Engineer: What is the starting design, and how does it sit on the target, a bacterial PaaI family thioesterase?

Target: MRSFPKNGEVVAEWKPQKKYEAYAGALNGGIIGTLLDCHCNWTATYHLMKHAKADRPPCTVTAEYDVKFLRPASTSDSVFLSAKVVDLTDNRATVEGTLSAGGKVCATFRGTFVAVKEGHPAYHRW

Starting binder: SFLEIQLELMKEMEKSMLEMLREELEDEDDEDDAEEIKRMMKFMKEWFKQKMQQLKQLMKMEH

The predicted pose of the binder on its target:
Amino acid sequence: MRSFPKNGEVVAEWKPQKKYEAYAGALNGGIIGTLLDCHCNWTATYHLMKHAKADRPPCTVTAEYDVKFLRPASTSDSVFLSAKVVDLTDNRATVEGTLSAGGKVCATFRGTFVAVKEGHPAYHRW
Amino acid sequence: SFLEIQLELMKEMEKSMLEMLREELEDEDDEDDAEEIKRMMKFMKEWFKQKMQQLKQLMKMEH
């Protein structure tokens, strides 16, 4: 299985530690949200960079996102993150992601990331 | 603190993803696909570096 897929889906594996639990055996919801946001954000940023044929990452802001918690994510095994760009323009990428554990999807993410230019309040140089 | 937890989590995510890409690169026989993996690895190092610098800067502003 490829972690950088030809179909646009990016997969990552992460091993939970006890310090990230909400209660014994279950990953904290805030940590789940952070993992999904991070994984989907860099996936969006990478595809925006490639689409623009740039040699540096664009600065992006999150226009919106939604996280749905479907079931507790067990910390007994690795957690798998998936991200797929479902809409891409010159300055906008919409990404769908999942966090899975024990072979089941535990949370979903959908977010839109927008590339900003110099002069925007959130702009910073890489 | 919350910012410290996020910083530690970013380090763990970067390490995990780079390890997966290195293993994938070692197994990849196609030169074009291998080059894409290398570009992805370079991008990830830069992205996480800049993200962690932003978090560290926020921690200094709180001081």

Analyst: It is a 63-residue minibinder that binds through two helices in the model. The first runs along the target's W14, Y20, L35 and C38, and the second covers the target's W42, T45 and Y46. Every structure and binding effect here is a computed prediction, not a measurement.

Engineer: The first design has binder edits E24T and M40Y. E24 touches the target's R2 and S3, and M40, in the second helix, lies against its F4, W42 and Y46. Does binding go down?

Analyst: Yes, it is predicted to fall. T24 touches the target's S3 and F4, while Y40 gains its V10 but loses W42. The ring may fit poorly there, though either edit could be responsible.

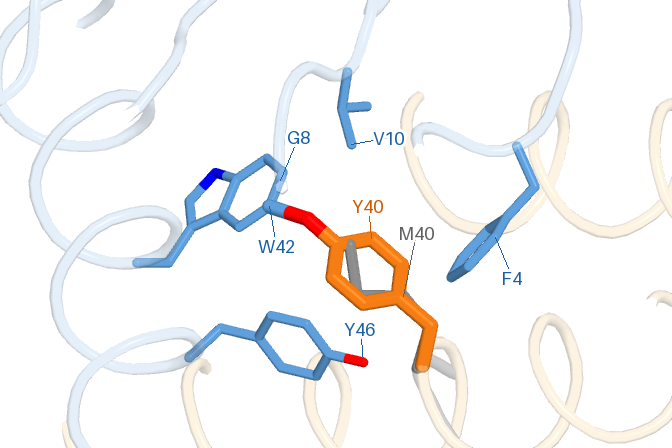
M40Y near the target's F4, V10, W42 and Y46, with the old side chain gray, the new one orange and target residues blue. These views use one predicted model apiece and draw its polar contacts as dashes; some don't hold up in repeat predictions, and the text doesn't count them.

Engineer: Is it true that E24K and M40G, replacing those same two residues, leave binding unaffected?

Analyst: Yes, essentially, in the prediction, so the starting design stays. K24 only grazes the target's R2 and S3, and G40 its F4. Neither original side chain seems indispensable.

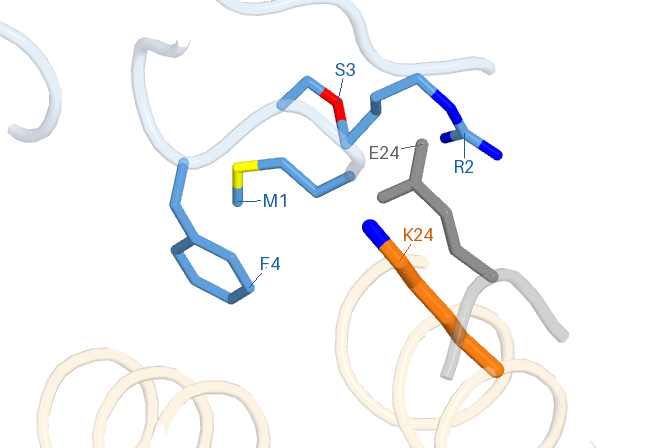
E24K beside the target's M1, R2, S3 and F4.

Engineer: The binder's L9, in the first helix, nestles among the target's W14, Y20, I31, T34 and L35. Does L9F sacrifice binding strength?

Analyst: Yes, predicted strength drops. F9 keeps the target's W14, T34 and L35 but loses Y20 and I31. This largely hydrophobic pocket probably suits branched leucine better than a larger, flat ring.

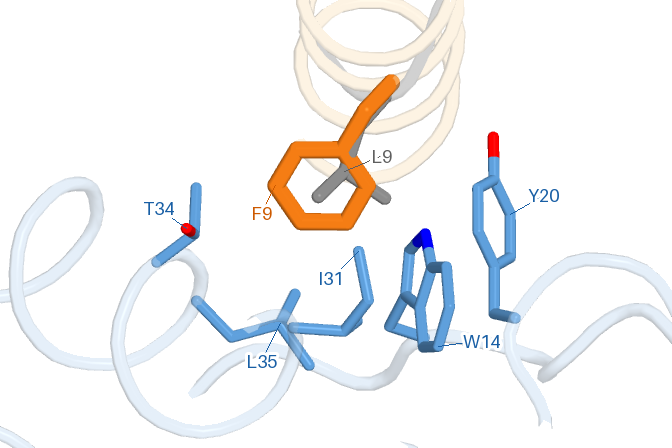
L9F among the target's W14, Y20, I31, T34 and L35.

Engineer: The binder's M10 and F48 both touch the target's C38, and F48 also meets its W42. Do M10Y and F48M push affinity up or down?

Analyst: Neither, the model suggests, so they are not kept. Y10 still rests on the target's C38, while M48 has no lasting contact. The binder's M13 gains the target's W14 and L81, which may compensate.

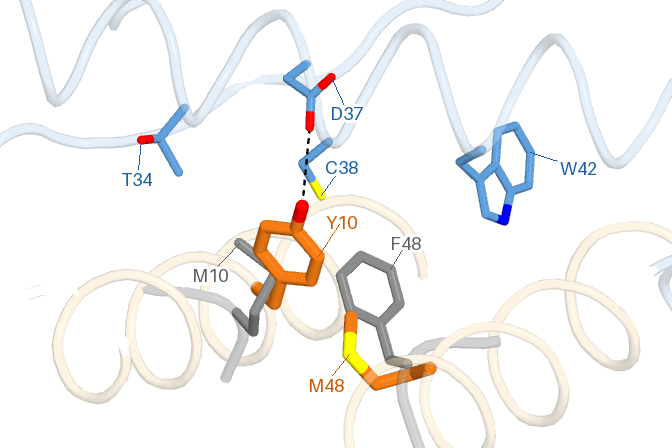
M10Y and F48M near the target's T34, C38 and W42.

Engineer: The binder's M17 touches the target's A12 and W42, and F43 its W42, T45, Y46, M49 and P57. After M17F and F43W, does binding fall?

Analyst: No, predicted binding stays level, and neither is kept. F17 trades the target's W42 for H39 and L81, while W43 trades its T45 and Y46 for R56 and W126. The exchanges may roughly cancel.

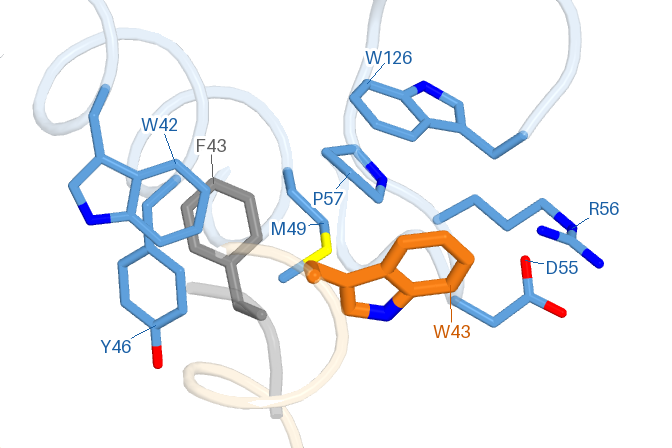
F43W near the target's W42, M49, R56, P57 and W126.

Engineer: The binder's E8 and E12 form salt bridges with the target's K19, and E12 hydrogen-bonds to its W14, Q17 and Y20. Would E8Q with E12F leave binding unchanged?

Analyst: No, it is expected to drop. Q8 just brushes the target's Y20, and F12 only leans on its Q17. Losing both charges and those hydrogen bonds is the likely cost.

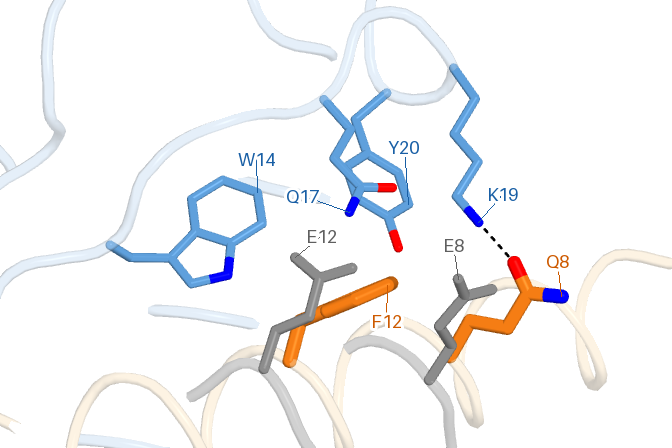
E8Q and E12F beside the target's W14, Q17, K19 and Y20.

Engineer: E12P replaces that same glutamate, and E24M replaces the one touching the target's R2 and S3. Do they cost strength?

Analyst: Yes, modelled binding is weaker. P12 hardly reaches the target's W14, and M24 rests on its F4. Proline cannot supply the glutamate's polar bonds and tends to disrupt helices, so it is the likelier cause.

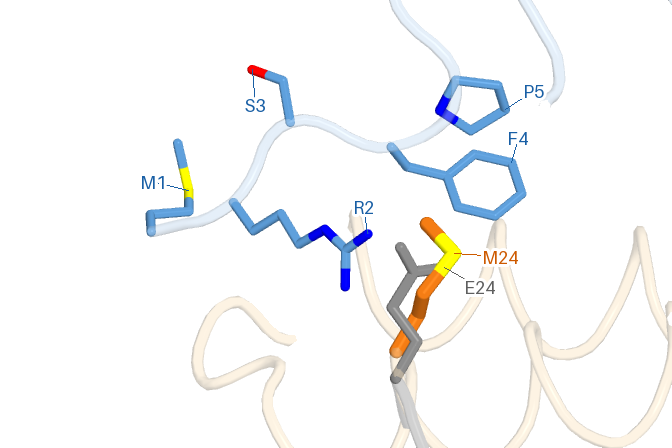
E24M near the target's R2, S3 and F4.

Engineer: The next design pairs L9F, in the leucine's pocket, with L21F, where the binder's L21 skims the target's S3 and F4. Which way does affinity move?

Analyst: Down, by prediction. F21 reaches the target's W42, and this time F9 keeps all the leucine's partners. Lost pocket contacts therefore cannot explain both L9F results, and the ring's shape may be the trouble.

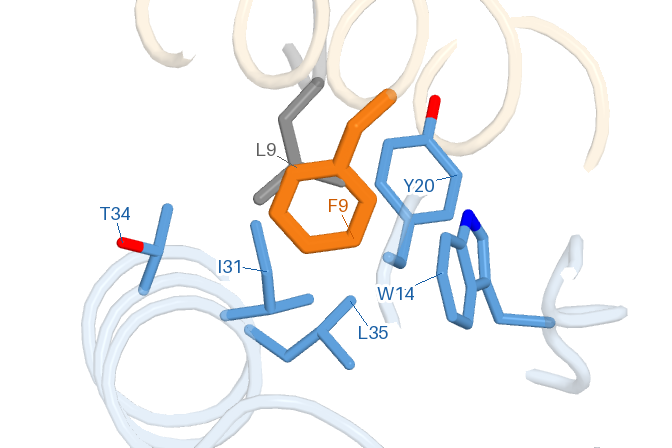
L9F with the target's W14, Y20, I31, T34 and L35.

Engineer: The binder's S16, in the first helix, hydrogen-bonds to the backbone of the target's E13. Does binding decline after S16N?

Analyst: No, predicted binding rises, making this the best design so far, and later edits build on it. N16 makes the same backbone bond. Its longer amide may meet that strand more comfortably, but the contacts alone don't explain the gain.

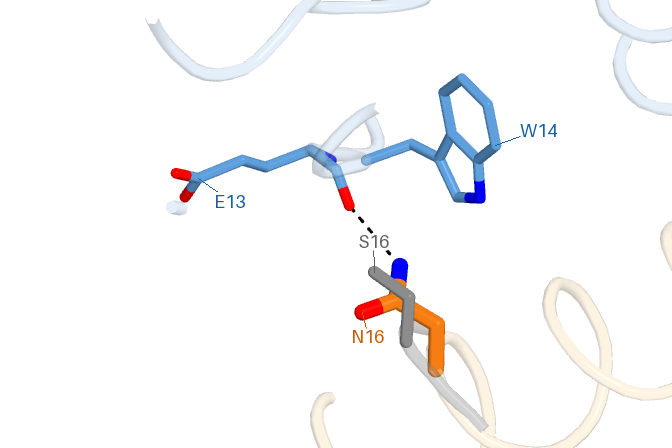
S16N beside the target's E13 and W14.

Engineer: The binder's E24 now only grazes the target's first residues. E36, in the second helix, touches its F4, hydrogen-bonds to Y46 and forms a salt bridge with K50. Is binding indifferent to E24R with E36L?

Analyst: No, it drops sharply in the prediction. Neither new residue holds a contact. Leucine cannot replace the glutamate's polar bonds, and an arginine near the target's R2 might add repulsion.

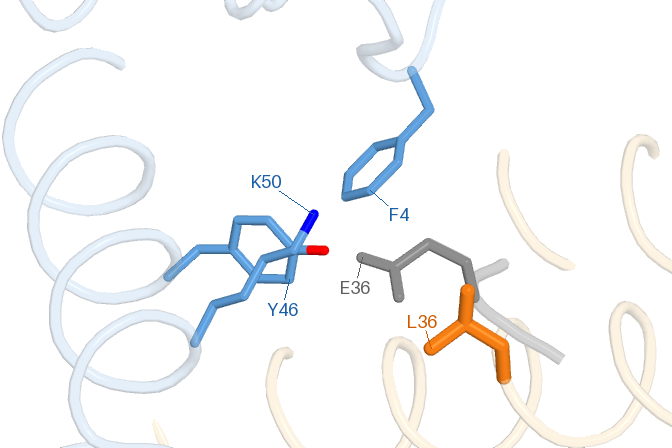
E36L near the target's F4, Y46 and K50.

Engineer: The binder's R39 has no stable contact, and F48 lies on the target's C38. Do R39Q and F48Y give up strength?

Analyst: Yes, computed binding weakens, even though Q39 hydrogen-bonds to the target's K50. Y48 leaves its C38 and scarcely meets W42. The added hydroxyl may be unwelcome there, but the edits cannot be separated.

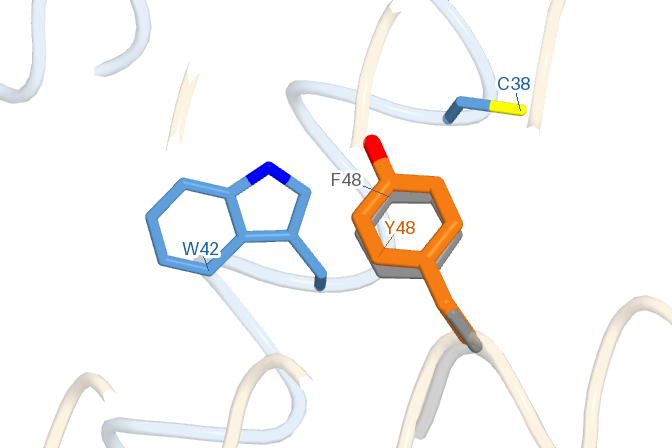
F48Y near the target's C38 and W42.

Engineer: The binder's E8 pairs with the target's K19. Does E8N raise or lower affinity?

Analyst: Neither, it seems from the prediction, so E8 stays. N8 loses the salt bridge and only brushes the target's Y20. That bridge looks dispensable, which points to E12F as the main cost in the earlier pairing with E8Q.

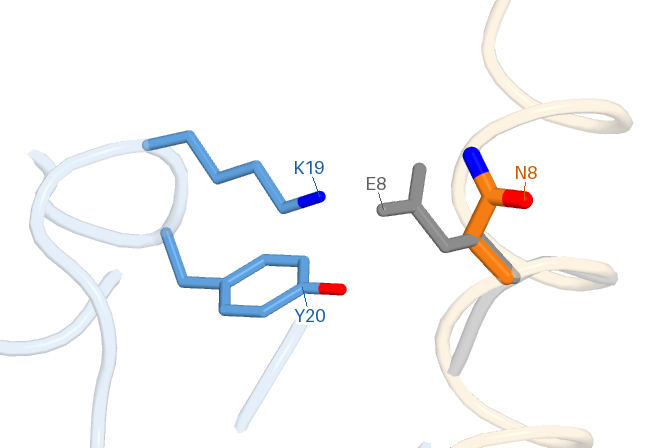
E8N beside the target's K19 and Y20.

Engineer: The binder's W47, in the second helix, covers the target's C38, N41, W42 and T45, while M61 has no regular partner. After W47M and M61W, does binding go down?

Analyst: Yes, steeply, according to the model. M47 keeps only the target's W42, and W61 finds no partner. A flexible methionine probably cannot cover this helical face as a ring does.

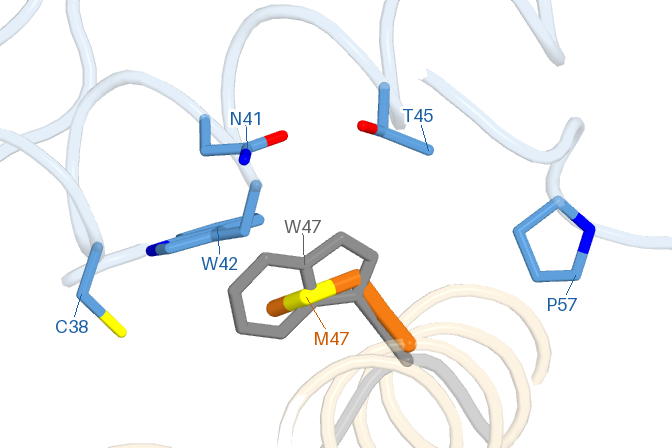
W47M near the target's C38, N41, W42 and T45.

Engineer: The binder's L21 now touches the target's S3, and M40 its P5, W42 and Y46. Is it true that L21N and M40N make no difference?

Analyst: No, predicted binding falls. N21 hydrogen-bonds to the target's S3 and N40 touches its F4 and Y46, but the binder's E36 loses its bond to that tyrosine. Since glycine was tolerated at position 40, added polarity or disturbed neighbours seem likelier causes than lost bulk.

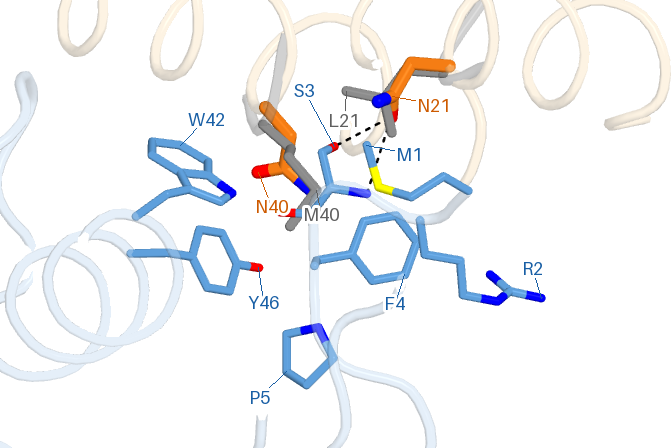
L21N and M40N near the target's S3, F4, W42 and Y46.

Engineer: Does E36A alone, replacing the glutamate that engages the target's F4, Y46 and K50, sacrifice strength?

Analyst: Yes, the model expects weaker binding. A36 only grazes the target's F4, with no hydrogen bond or salt bridge. This isolates the glutamate's value and suggests that its removal contributed to the drop with E24R and E36L.

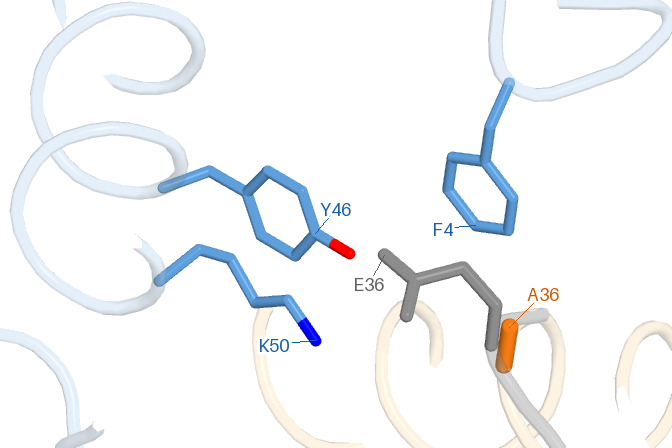
E36A near the target's F4, Y46 and K50.

Engineer: In the binder's second helix, R39 lacks a firm contact and M44 rests on the target's W42. Do R39L and M44S move affinity up or down?

Analyst: Up, in the prediction, and both carry into the best design so far. L39 lies against the target's Y46, M49 and K50, while S44 still touches its W42 and adds a hydrogen bond to it. The new hydrophobic packing, the bond or both could be responsible.

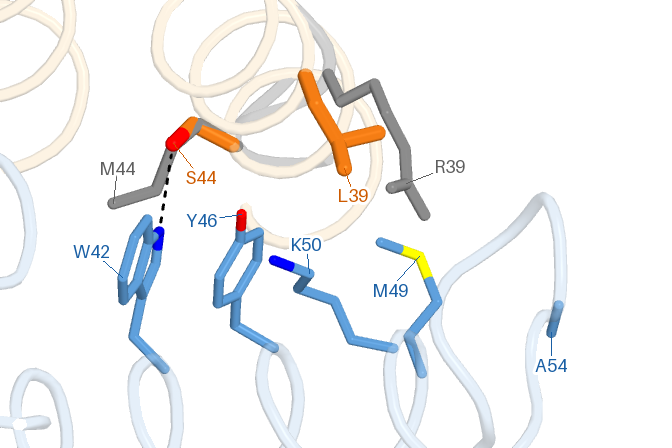
R39L and M44S near the target's W42, Y46, M49 and K50.

Engineer: The binder's K42 just reaches the target's D55, and W47 spans its C38, N41, W42 and T45. After K42R and W47F, does binding fall?

Analyst: No, it is predicted to rise, and both are kept. R42 has no consistent contact, while F47 retains the target's N41, W42 and T45. The binder's Q50 gains the target's C59, and its K51 and Q54 hydrogen-bond to the target's T60. The smaller ring may let the helix settle closer, though neither edit is tested alone.

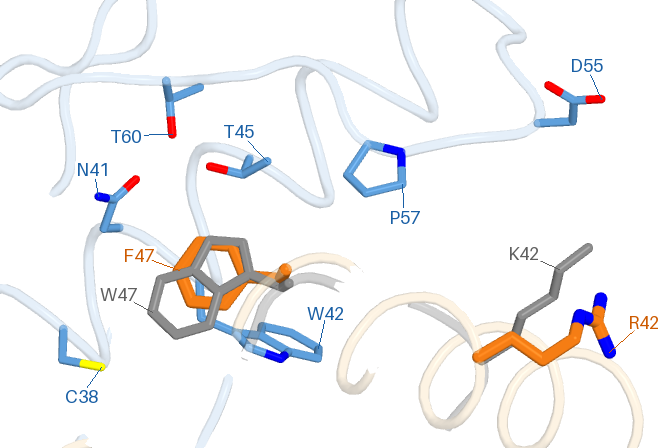
W47F and K42R near the target's N41, W42, T45, D55 and T60.

Engineer: Which design is best overall?

Analyst: That last one, carrying S16N, R39L, K42R, M44S and W47F. It is predicted to bind far better than the start, with a confidently modelled interface.

Final binder: SFLEIQLELMKEMEKNMLEMLREELEDEDDEDDAEEIKLMMRFSKEFFKQKMQQLKQLMKMEH

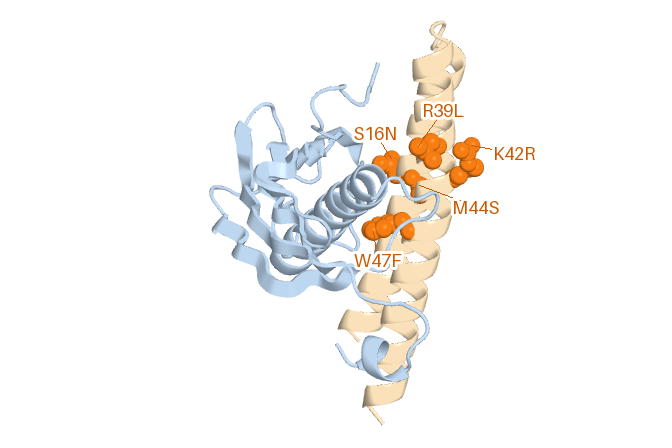
The whole final complex, with the target pale blue, the binder pale orange and the side chains that differ from the start as orange spheres.

Engineer: So what does this target want from a binder?

Analyst: In the binder's first helix, the predictions favor leucine at 9 for the pocket by the target's W14 and L35, glutamate at 12 for its Q17, K19 and Y20, and asparagine at 16 for its E13 backbone.

In the second helix, they favor glutamate at 36 for the target's Y46 and K50, and aromatic rings at 43 and 47 around its W42 and T45. Leucine at 39 with serine at 44 is favored as a pair, as is phenylalanine at 47 with arginine at 42.

They argue against phenylalanine at 9 and against removing the glutamate at 36. Less certainly, because those edits come in pairs, they also argue against replacing the glutamate at 12, losing the ring at 47, or putting tyrosine or asparagine at 40.